Mutating a nanobody against a DUF2442 protein

The target was a DUF2442 domain-containing protein from Phycisphaerae: MKSSKRGQNTSDLEVTNISQHGFWLWLNGTEYFLPFARFPWFKDATIAEITDVELLHGHHLHWPRLDVDLSAEMLQDPTKYPLVSK

The starting nanobody, numbered sequentially along its chain, was: QVQLQESGGGLVQAGGSLRLSCAASGITISKYIAAWYRQTPGKQRERIAIIYKTGRTVYVDSVKGRFTISRDDAKNTMYLQMNSLIPEDTAVYYCNLMSPSPDDPLGFWGRGTQVTVSS

Structure prediction before any mutation:
């Protein structure tokens, strides 16, 4: 059942593109790229797992099927999470 | 505090089998997305198998059908059953628990165990 209406959610959150290298996340007017090399639990996750994301308290991203939590502030500087740290 | 200890590596002839174990202390394996990686000299570590909290598993093509990742929550231990081994499987194998923490998403690693497959 479900009339899906654009913009009815209180947050503007959507996974917009998934590639072999990572995925794009639209969050409140900004698009972020999450490379699998820096967020390894998303690599090999299903489309259902990656796209099932919610925004809590306006700044906390939660993927319930993966039990992964990220903040929007972390997405602003993905270089803080380097590939496989030495 | 947190320690992951791999065991079960060694020398095996091509076509043979090995079972790797990763025993955890100070951490509960079932609370994490877990994986096995391997590394050959001069190359980056490669994730070869992953097990999600739901129990769903995924493998890279080069090991699919030959390797099986599993865990025993009662023993707090993760396993990699490796069958039909070929010389290209020669590597150091690492167990990994992926942290959901944004500060260290790759989380915890074992020290590695060598697997050598002779022809």
């Amino acid at each position: 059942m479900k009339s899906s209406k654009r913009g009815q959610n209180t947050s503007d959150l959507e996974v917009t593109n998934i590639s072999q290298h990572g995925f794009w996340l639209w969050l409140n007017g900004t698009e972020y790229f999450l490379p699998f090399a820096r967020f390894p639990w998303f690599k090999d996750a299903t489309i259902a797992e990656i796209t099932d994301v919610e925004l809590l308290h306006g700044h906390h991203l939660h993927w319930p099927r993966l039990d992964v939590d990220l903040s929007a502030e972390m997405l602003q500087d993905p270089t803080k999470y380097p590939l496989v740290s030495k | 505090q947190v320690q992951l200890q791999e065991s079960g590596g060694g020398l095996v002839q091509a076509g043979g089998s090995l079972r790797l174990s990763c025993a955890a202390s100070g951490i509960t394996i079932s609370k994490y997305i877990a994986a096995w990686y391997r590394q050959t000299p001069g190359k980056q570590r490669e994730r070869i198998a992953i097990i999600y909290k739901t129990g769903r598993t995924v493998y890279v093509d080069s090991v699919k059908g030959r390797f099986t990742i599993s865990r025993d929550d009662a023993k707090n231990t993760m396993y990699l059953q490796m069958n039909s081994l070929i010389p290209e499987d020669t590597a150091v194998y690492y167990c990994n628990l992926m942290s959901p923490s944004p500060d260290d998403p790759l989380g915890f690693w074992g020290r590695g165990t060598q697997v050598t497959v002779s022809s």

All structures and binding effects here are computed predictions, not laboratory measurements.

1. The first mutant had phenylalanine in place of Pro100, in CDR3. The starting nanobody had no reliable modelled position on the target, so the proline had no known partners. The mutant's complex was predicted to be looser. It could not be placed reliably either, leaving no contacts to explain why.

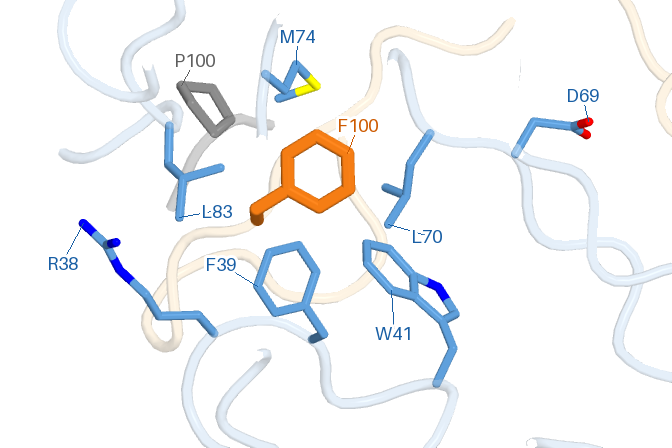
Phenylalanine in place of Pro100 (old side chain gray, new orange), with the old binder overlaid on the new pose and target residues including Phe39, Trp41 and Asp69 in blue. These views use one predicted model apiece and draw its polar contacts as dashes; a bond that most other predictions lack is treated as absent in the text.

2. Next came alanine in place of the same Pro100. This form was predicted to grip the target more tightly, and it became the current lead. Ala100 rested against the target's Trp41 and Val68 and made a backbone hydrogen bond with Asp69. Alanine probably helped by supplying the backbone NH that proline lacks, without phenylalanine's bulk.

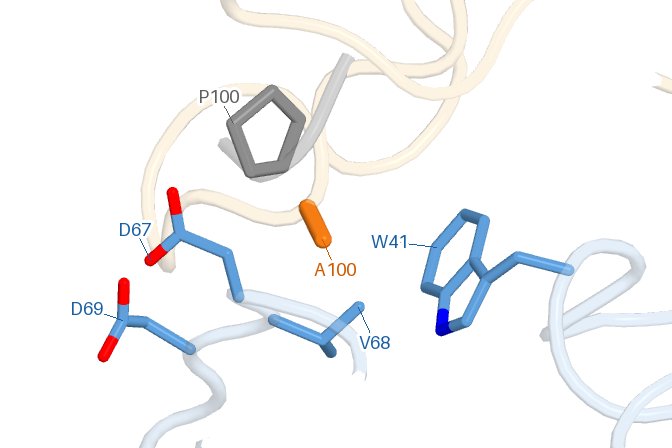
Alanine in place of Pro100, with the target's Trp41, Val68 and Asp69.

3. This mutant combined isoleucine in place of Val58, a CDR2 residue touching the target's Asp44, with phenylalanine in place of Ala100, beside the target's Trp41 and Val68. In a word, the prediction was worse, and by a lot. No dependable binding pose remained. Crowding at position 100 would fit the first mutant too, though Ile58 may share the blame.

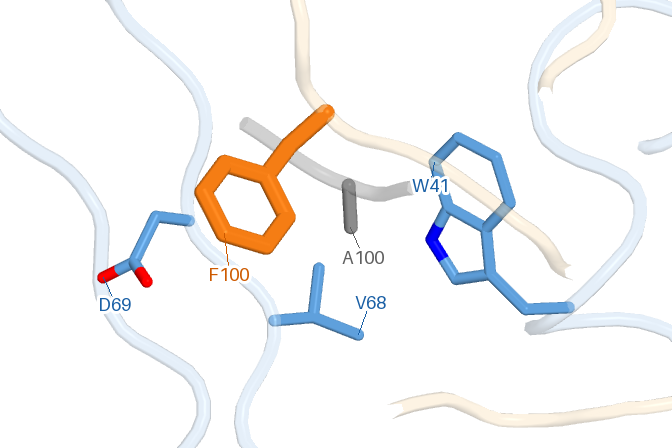
Phenylalanine in place of Ala100, overlaid on the earlier pose, with the target's Trp41, Val68 and Asp69.

4. Isoleucine went in place of Ser99, a CDR3 residue that only grazed the target's Trp41. Predicted affinity fell sharply, and the pose became uncertain. So faint a contact explains little; the serine may matter more for the loop's shape.

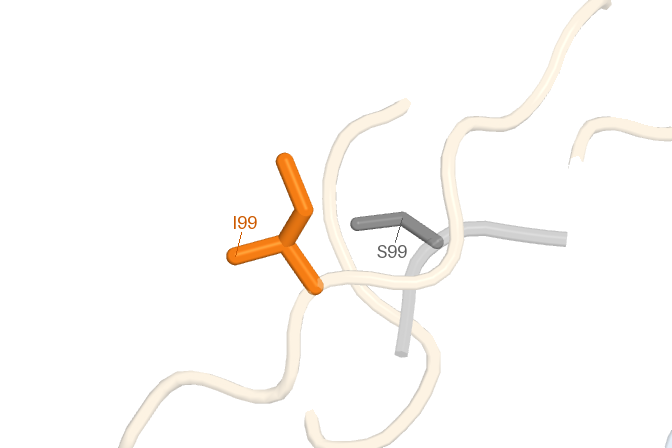
Isoleucine in place of Ser99, with no target residue near enough to draw.

5. CDR3 received isoleucine in place of Pro105, which had no stable target contact, and alanine in place of Leu106, which leaned on the target's Leu83. The complex was predicted to be tighter, and both mutations entered the current lead. Neither new residue held a consistent contact, so the contacts explain nothing here, and neither mutation can take sole credit.

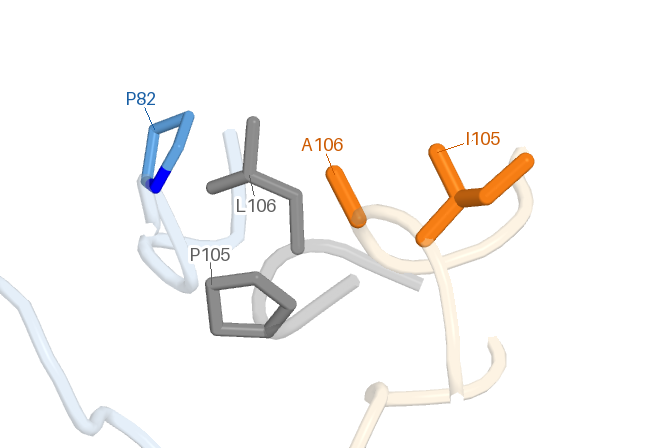
Isoleucine in place of Pro105 and alanine in place of Leu106, with the old binder overlaid on the new pose near the target's Pro82.

6. Glutamate went in place of Asp104, a CDR3 residue with no lasting target contact. This form was expected to grip about as tightly as the current lead, and was not kept. Glu104 brushed the target's Met74. The binder's Ile105 gained a backbone hydrogen bond with the target's Val84 and its Phe108 met Lys86, while its Pro102 left Leu70. These shifts may have cancelled out.

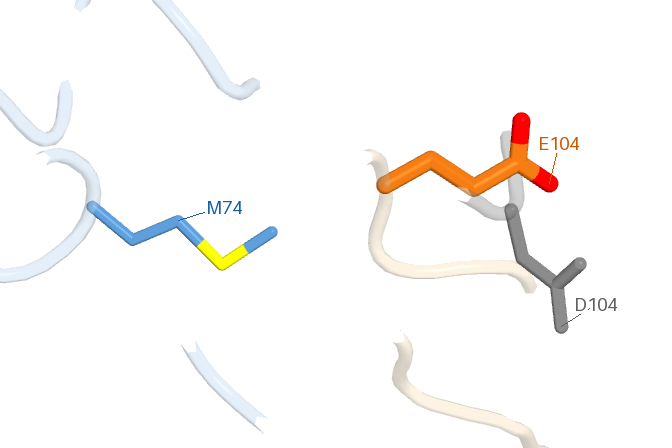
Glutamate in place of Asp104, with the target's Met74.

7. This CDR3 mutant had phenylalanine in place of Met98, which lay against the target's Pro40 and Trp41, and tryptophan in place of Pro102, which lay against the target's Asp69 and Leu70. The predicted verdict was much worse, with no trustworthy pose. Either large ring might have overfilled a spot that suited a flexible methionine or a compact proline.

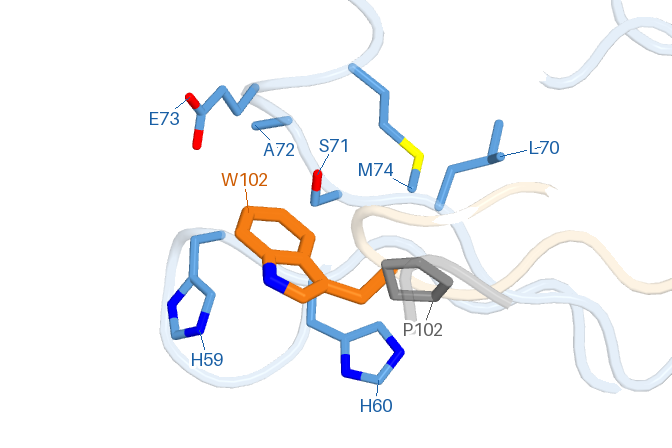
Tryptophan in place of Pro102, overlaid on the earlier pose, with target residues including His60, Leu70 and Ser71.

8. Aspartate went in place of Ile33, a CDR1 residue nestled against the target's Trp41. Modelled affinity dropped steeply, and the binder lost its defined position. Pressing a charge against an aromatic ring probably cost the aspartate its water while giving up isoleucine's hydrophobic contact.

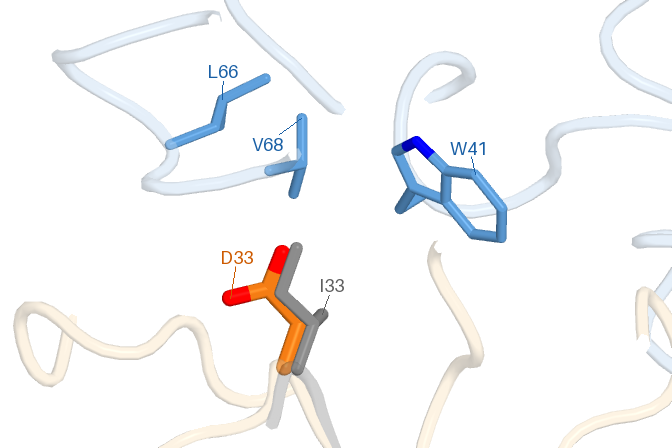
Aspartate in place of Ile33, overlaid on the earlier pose, with the target's Trp41, Leu66 and Val68.

9. Proline in place of Lys53 came with leucine in place of Ser101. In CDR2, Lys53 had held the target's Asp67 through packing, a salt bridge and a hydrogen bond to its backbone; in CDR3, Ser101 had skimmed the target's Asp69. The complex was predicted to be far looser, and its arrangement was unresolved. Proline can neither pair with an acid nor donate a hydrogen bond, a plausible cause, although leucine's bulk may also have hurt.

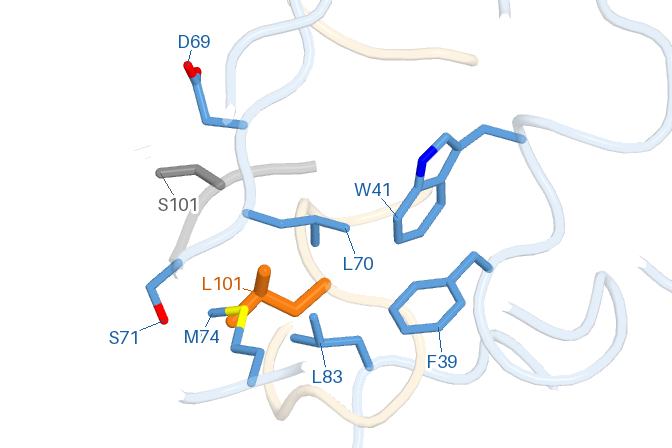
Leucine in place of Ser101, overlaid on the earlier pose, with target residues including Trp41, Asp69 and Leu70.

10. Glutamine went in place of Gly107, a CDR3 residue without a regular target partner. This form was predicted to hold on more tightly and became the current lead. Gln107 touched the target's Leu83, hydrogen-bonded to Ser85 and paired its backbone with Val84 and Lys86. Replacing floppy glycine probably helped the loop line up along this target strand. The binder's Asp104 also gained a salt bridge with the target's Lys86. Backbone bonding to the target's Asp69 passed from Ala100 to Ser101, Ala100 left the target's Val68, and Pro102 traded contact with the target's Leu70 for a hydrogen bond to Ser71.

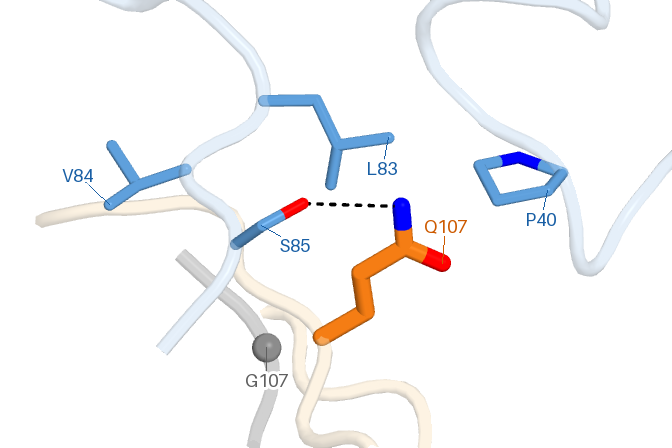
Glutamine in place of Gly107, with the target's Leu83, Val84 and Ser85.

11. This mutant paired valine in place of Ile50, a CDR2 residue resting on the target's Asp44, with glycine in place of Ser99, which lightly touched the target's Trp41. In short, the prediction was far worse, and no pose was convincing. Shortening Ile50 may have left a gap, or glycine may have slackened CDR3.

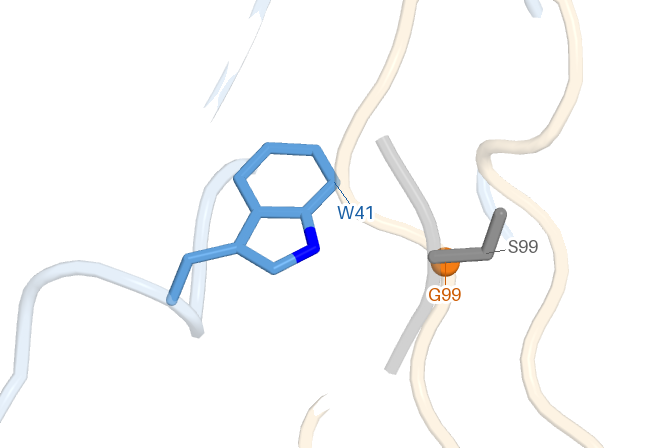
Glycine in place of Ser99, with the target's Trp41.

12. Tyrosine went in place of Ile50, the neighbor of the target's Asp44. Computed affinity declined greatly, again without a credible pose. The site may need isoleucine's particular shape, which a broad, flat ring cannot match.

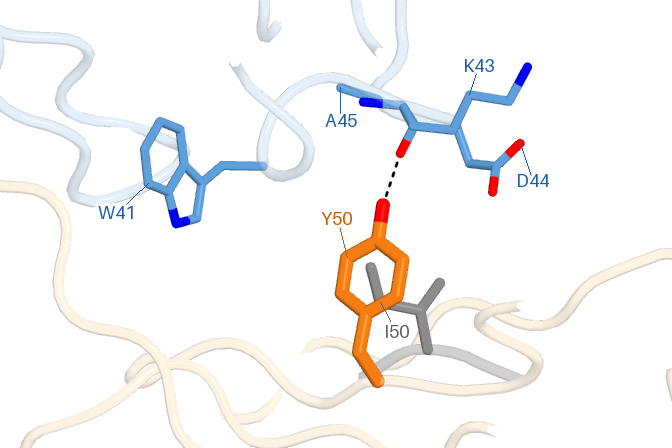
Tyrosine in place of Ile50, with the target's Trp41, Lys43, Asp44 and Ala45.

13. Asparagine in place of Ile50, still beside the target's Asp44, came with tyrosine in place of Ile105. By now Ile105 sat among the target's Phe39, Trp41, Met74, Pro82 and Leu83, its backbone bonded to Val84. The complex was predicted to be much looser. Asn50 made no stable contact, and Tyr105 kept Met74 and the Val84 bond but shifted toward Leu70, Ser71 and Tyr81. Despite new contacts elsewhere, the binder's Tyr52, Ser101 and Pro102 lost hydrogen bonds. Tyrosine may have fitted the hydrophobic pocket poorly, though the loss of Ile50 could also account for the drop.

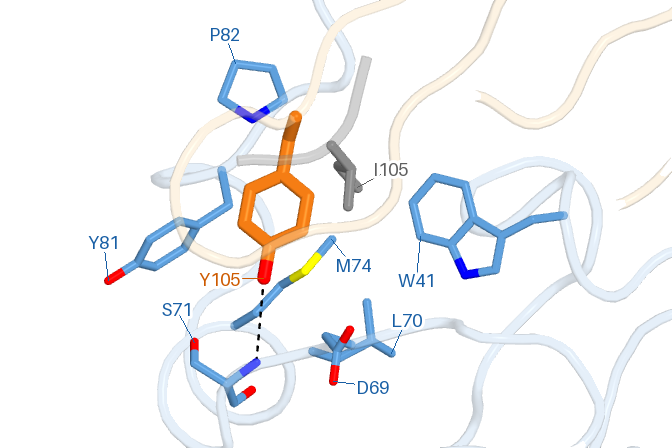
Tyrosine in place of Ile105, with target residues including Leu70, Ser71, Met74 and Tyr81.

14. Arginine went in place of both Thr54, a CDR2 residue grazing the target's Arg65, and Phe108, a CDR3 residue lying against the target's Lys86. This form was predicted to grip far less tightly. Arg54 only brushed the target's Pro64 and Arg65, while Arg108 put a positive charge beside Lys86, which lost its salt bridge to the binder's Asp104 and its contact with Ala106. Repulsion is a likely contributor, though the mutations were not tested separately.

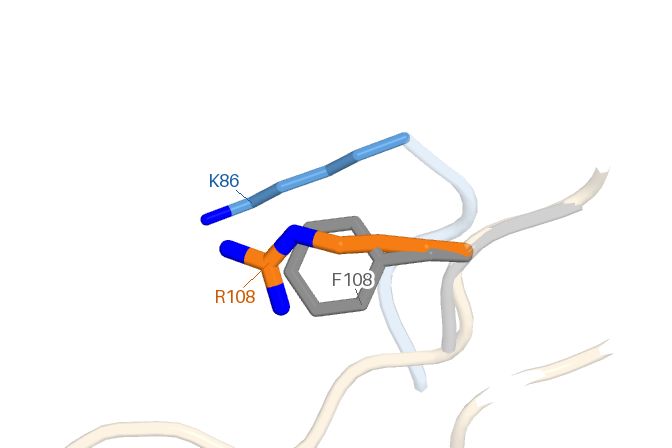
Arginine in place of Phe108, with the target's Lys86.

15. Glutamine went in place of Asp103, a CDR3 residue in faint contact with the target's Met74 and Tyr81. Put simply, the prediction was much worse. Gln103 skimmed only Met74, while the binder's Ile50 left the target's Asp44 and its Asp104 lost the Lys86 salt bridge. The damage therefore seems to have been indirect.

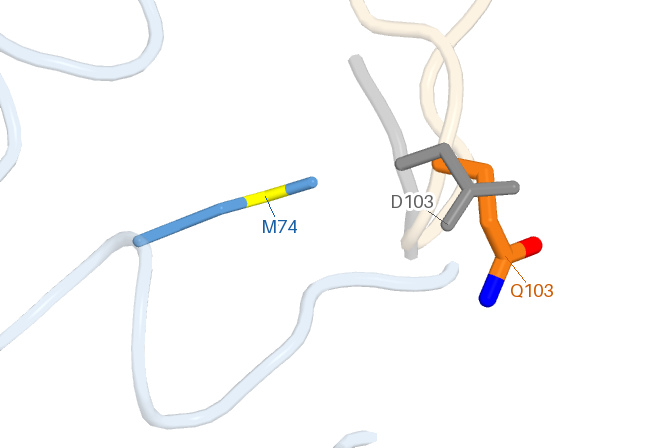
Glutamine in place of Asp103, with the target's Met74.

16. This mutant had arginine in place of Asp103, at the edge of the target's Met74 and Tyr81, and glutamate in place of Asp104, the salt-bridge partner of the target's Lys86. Predicted affinity improved, and both mutations were kept. The new residues retained those same contacts, while the binder's Tyr52 gained packing against the target's Trp41 and its Ile105 left Pro82. These small shifts do not clearly explain the gain. Glu104 alone had been neutral, but in an earlier lead, so the credit stays with the pair.

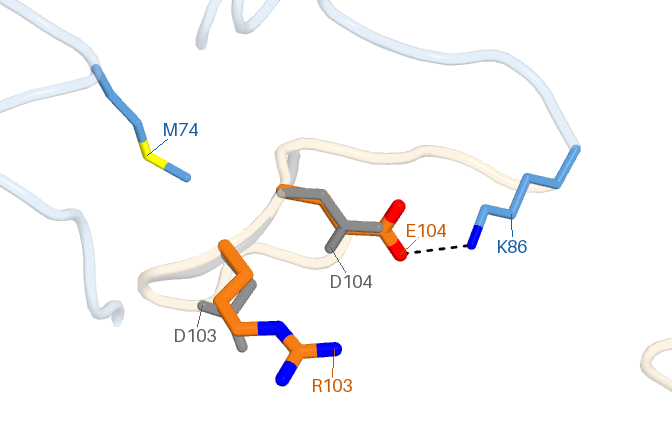
Arginine in place of Asp103 and glutamate in place of Asp104, with the target's Met74 and Lys86.

That mutant was the best overall, with a confidently modelled interface and far stronger predicted binding than the start. It carried Ala100, Arg103, Glu104, Ile105, Ala106 and Gln107, all in CDR3: QVQLQESGGGLVQAGGSLRLSCAASGITISKYIAAWYRQTPGKQRERIAIIYKTGRTVYVDSVKGRFTISRDDAKNTMYLQMNSLIPEDTAVYYCNLMSASPREIAQFWGRGTQVTVSS

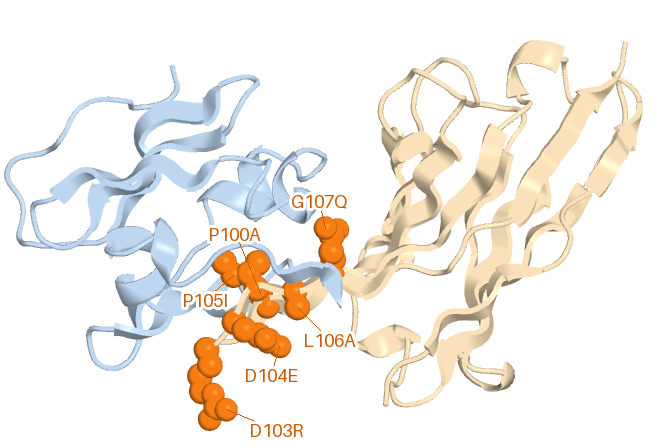
The final complex, with the target pale blue, the binder pale orange and the side chains that differ from the start as orange spheres.

The predictions favor a binder that surrounds the target's Trp41 with nonpolar groups: Ile33, Tyr52, Met98, a small Ala100 and Ile105, which also reaches the target's Phe39, Met74, Tyr81 and Leu83. They favor a CDR3 whose backbone bonds to the target, with Ser101 and Pro102 meeting Asp69 and Ser71, and Ile105 and Gln107 following the strand from Val84 to Lys86.

Charges are best matched, with the binder's Arg47, Lys53 and Arg56 facing the target's Asp44, Asp67 and Glu49, and an acid at binder position 104 facing Lys86. Ile50 and Ser99 look best left alone, since every mutant that changed either was predicted to bind far more weakly. The predictions warn against a charge at binder position 33, proline or phenylalanine at 100 and glutamine at 103. Less certainly, because they came in pairs with other mutations, they disfavor large rings at 98, 102 or 105, proline at 53 and a positive charge at 108.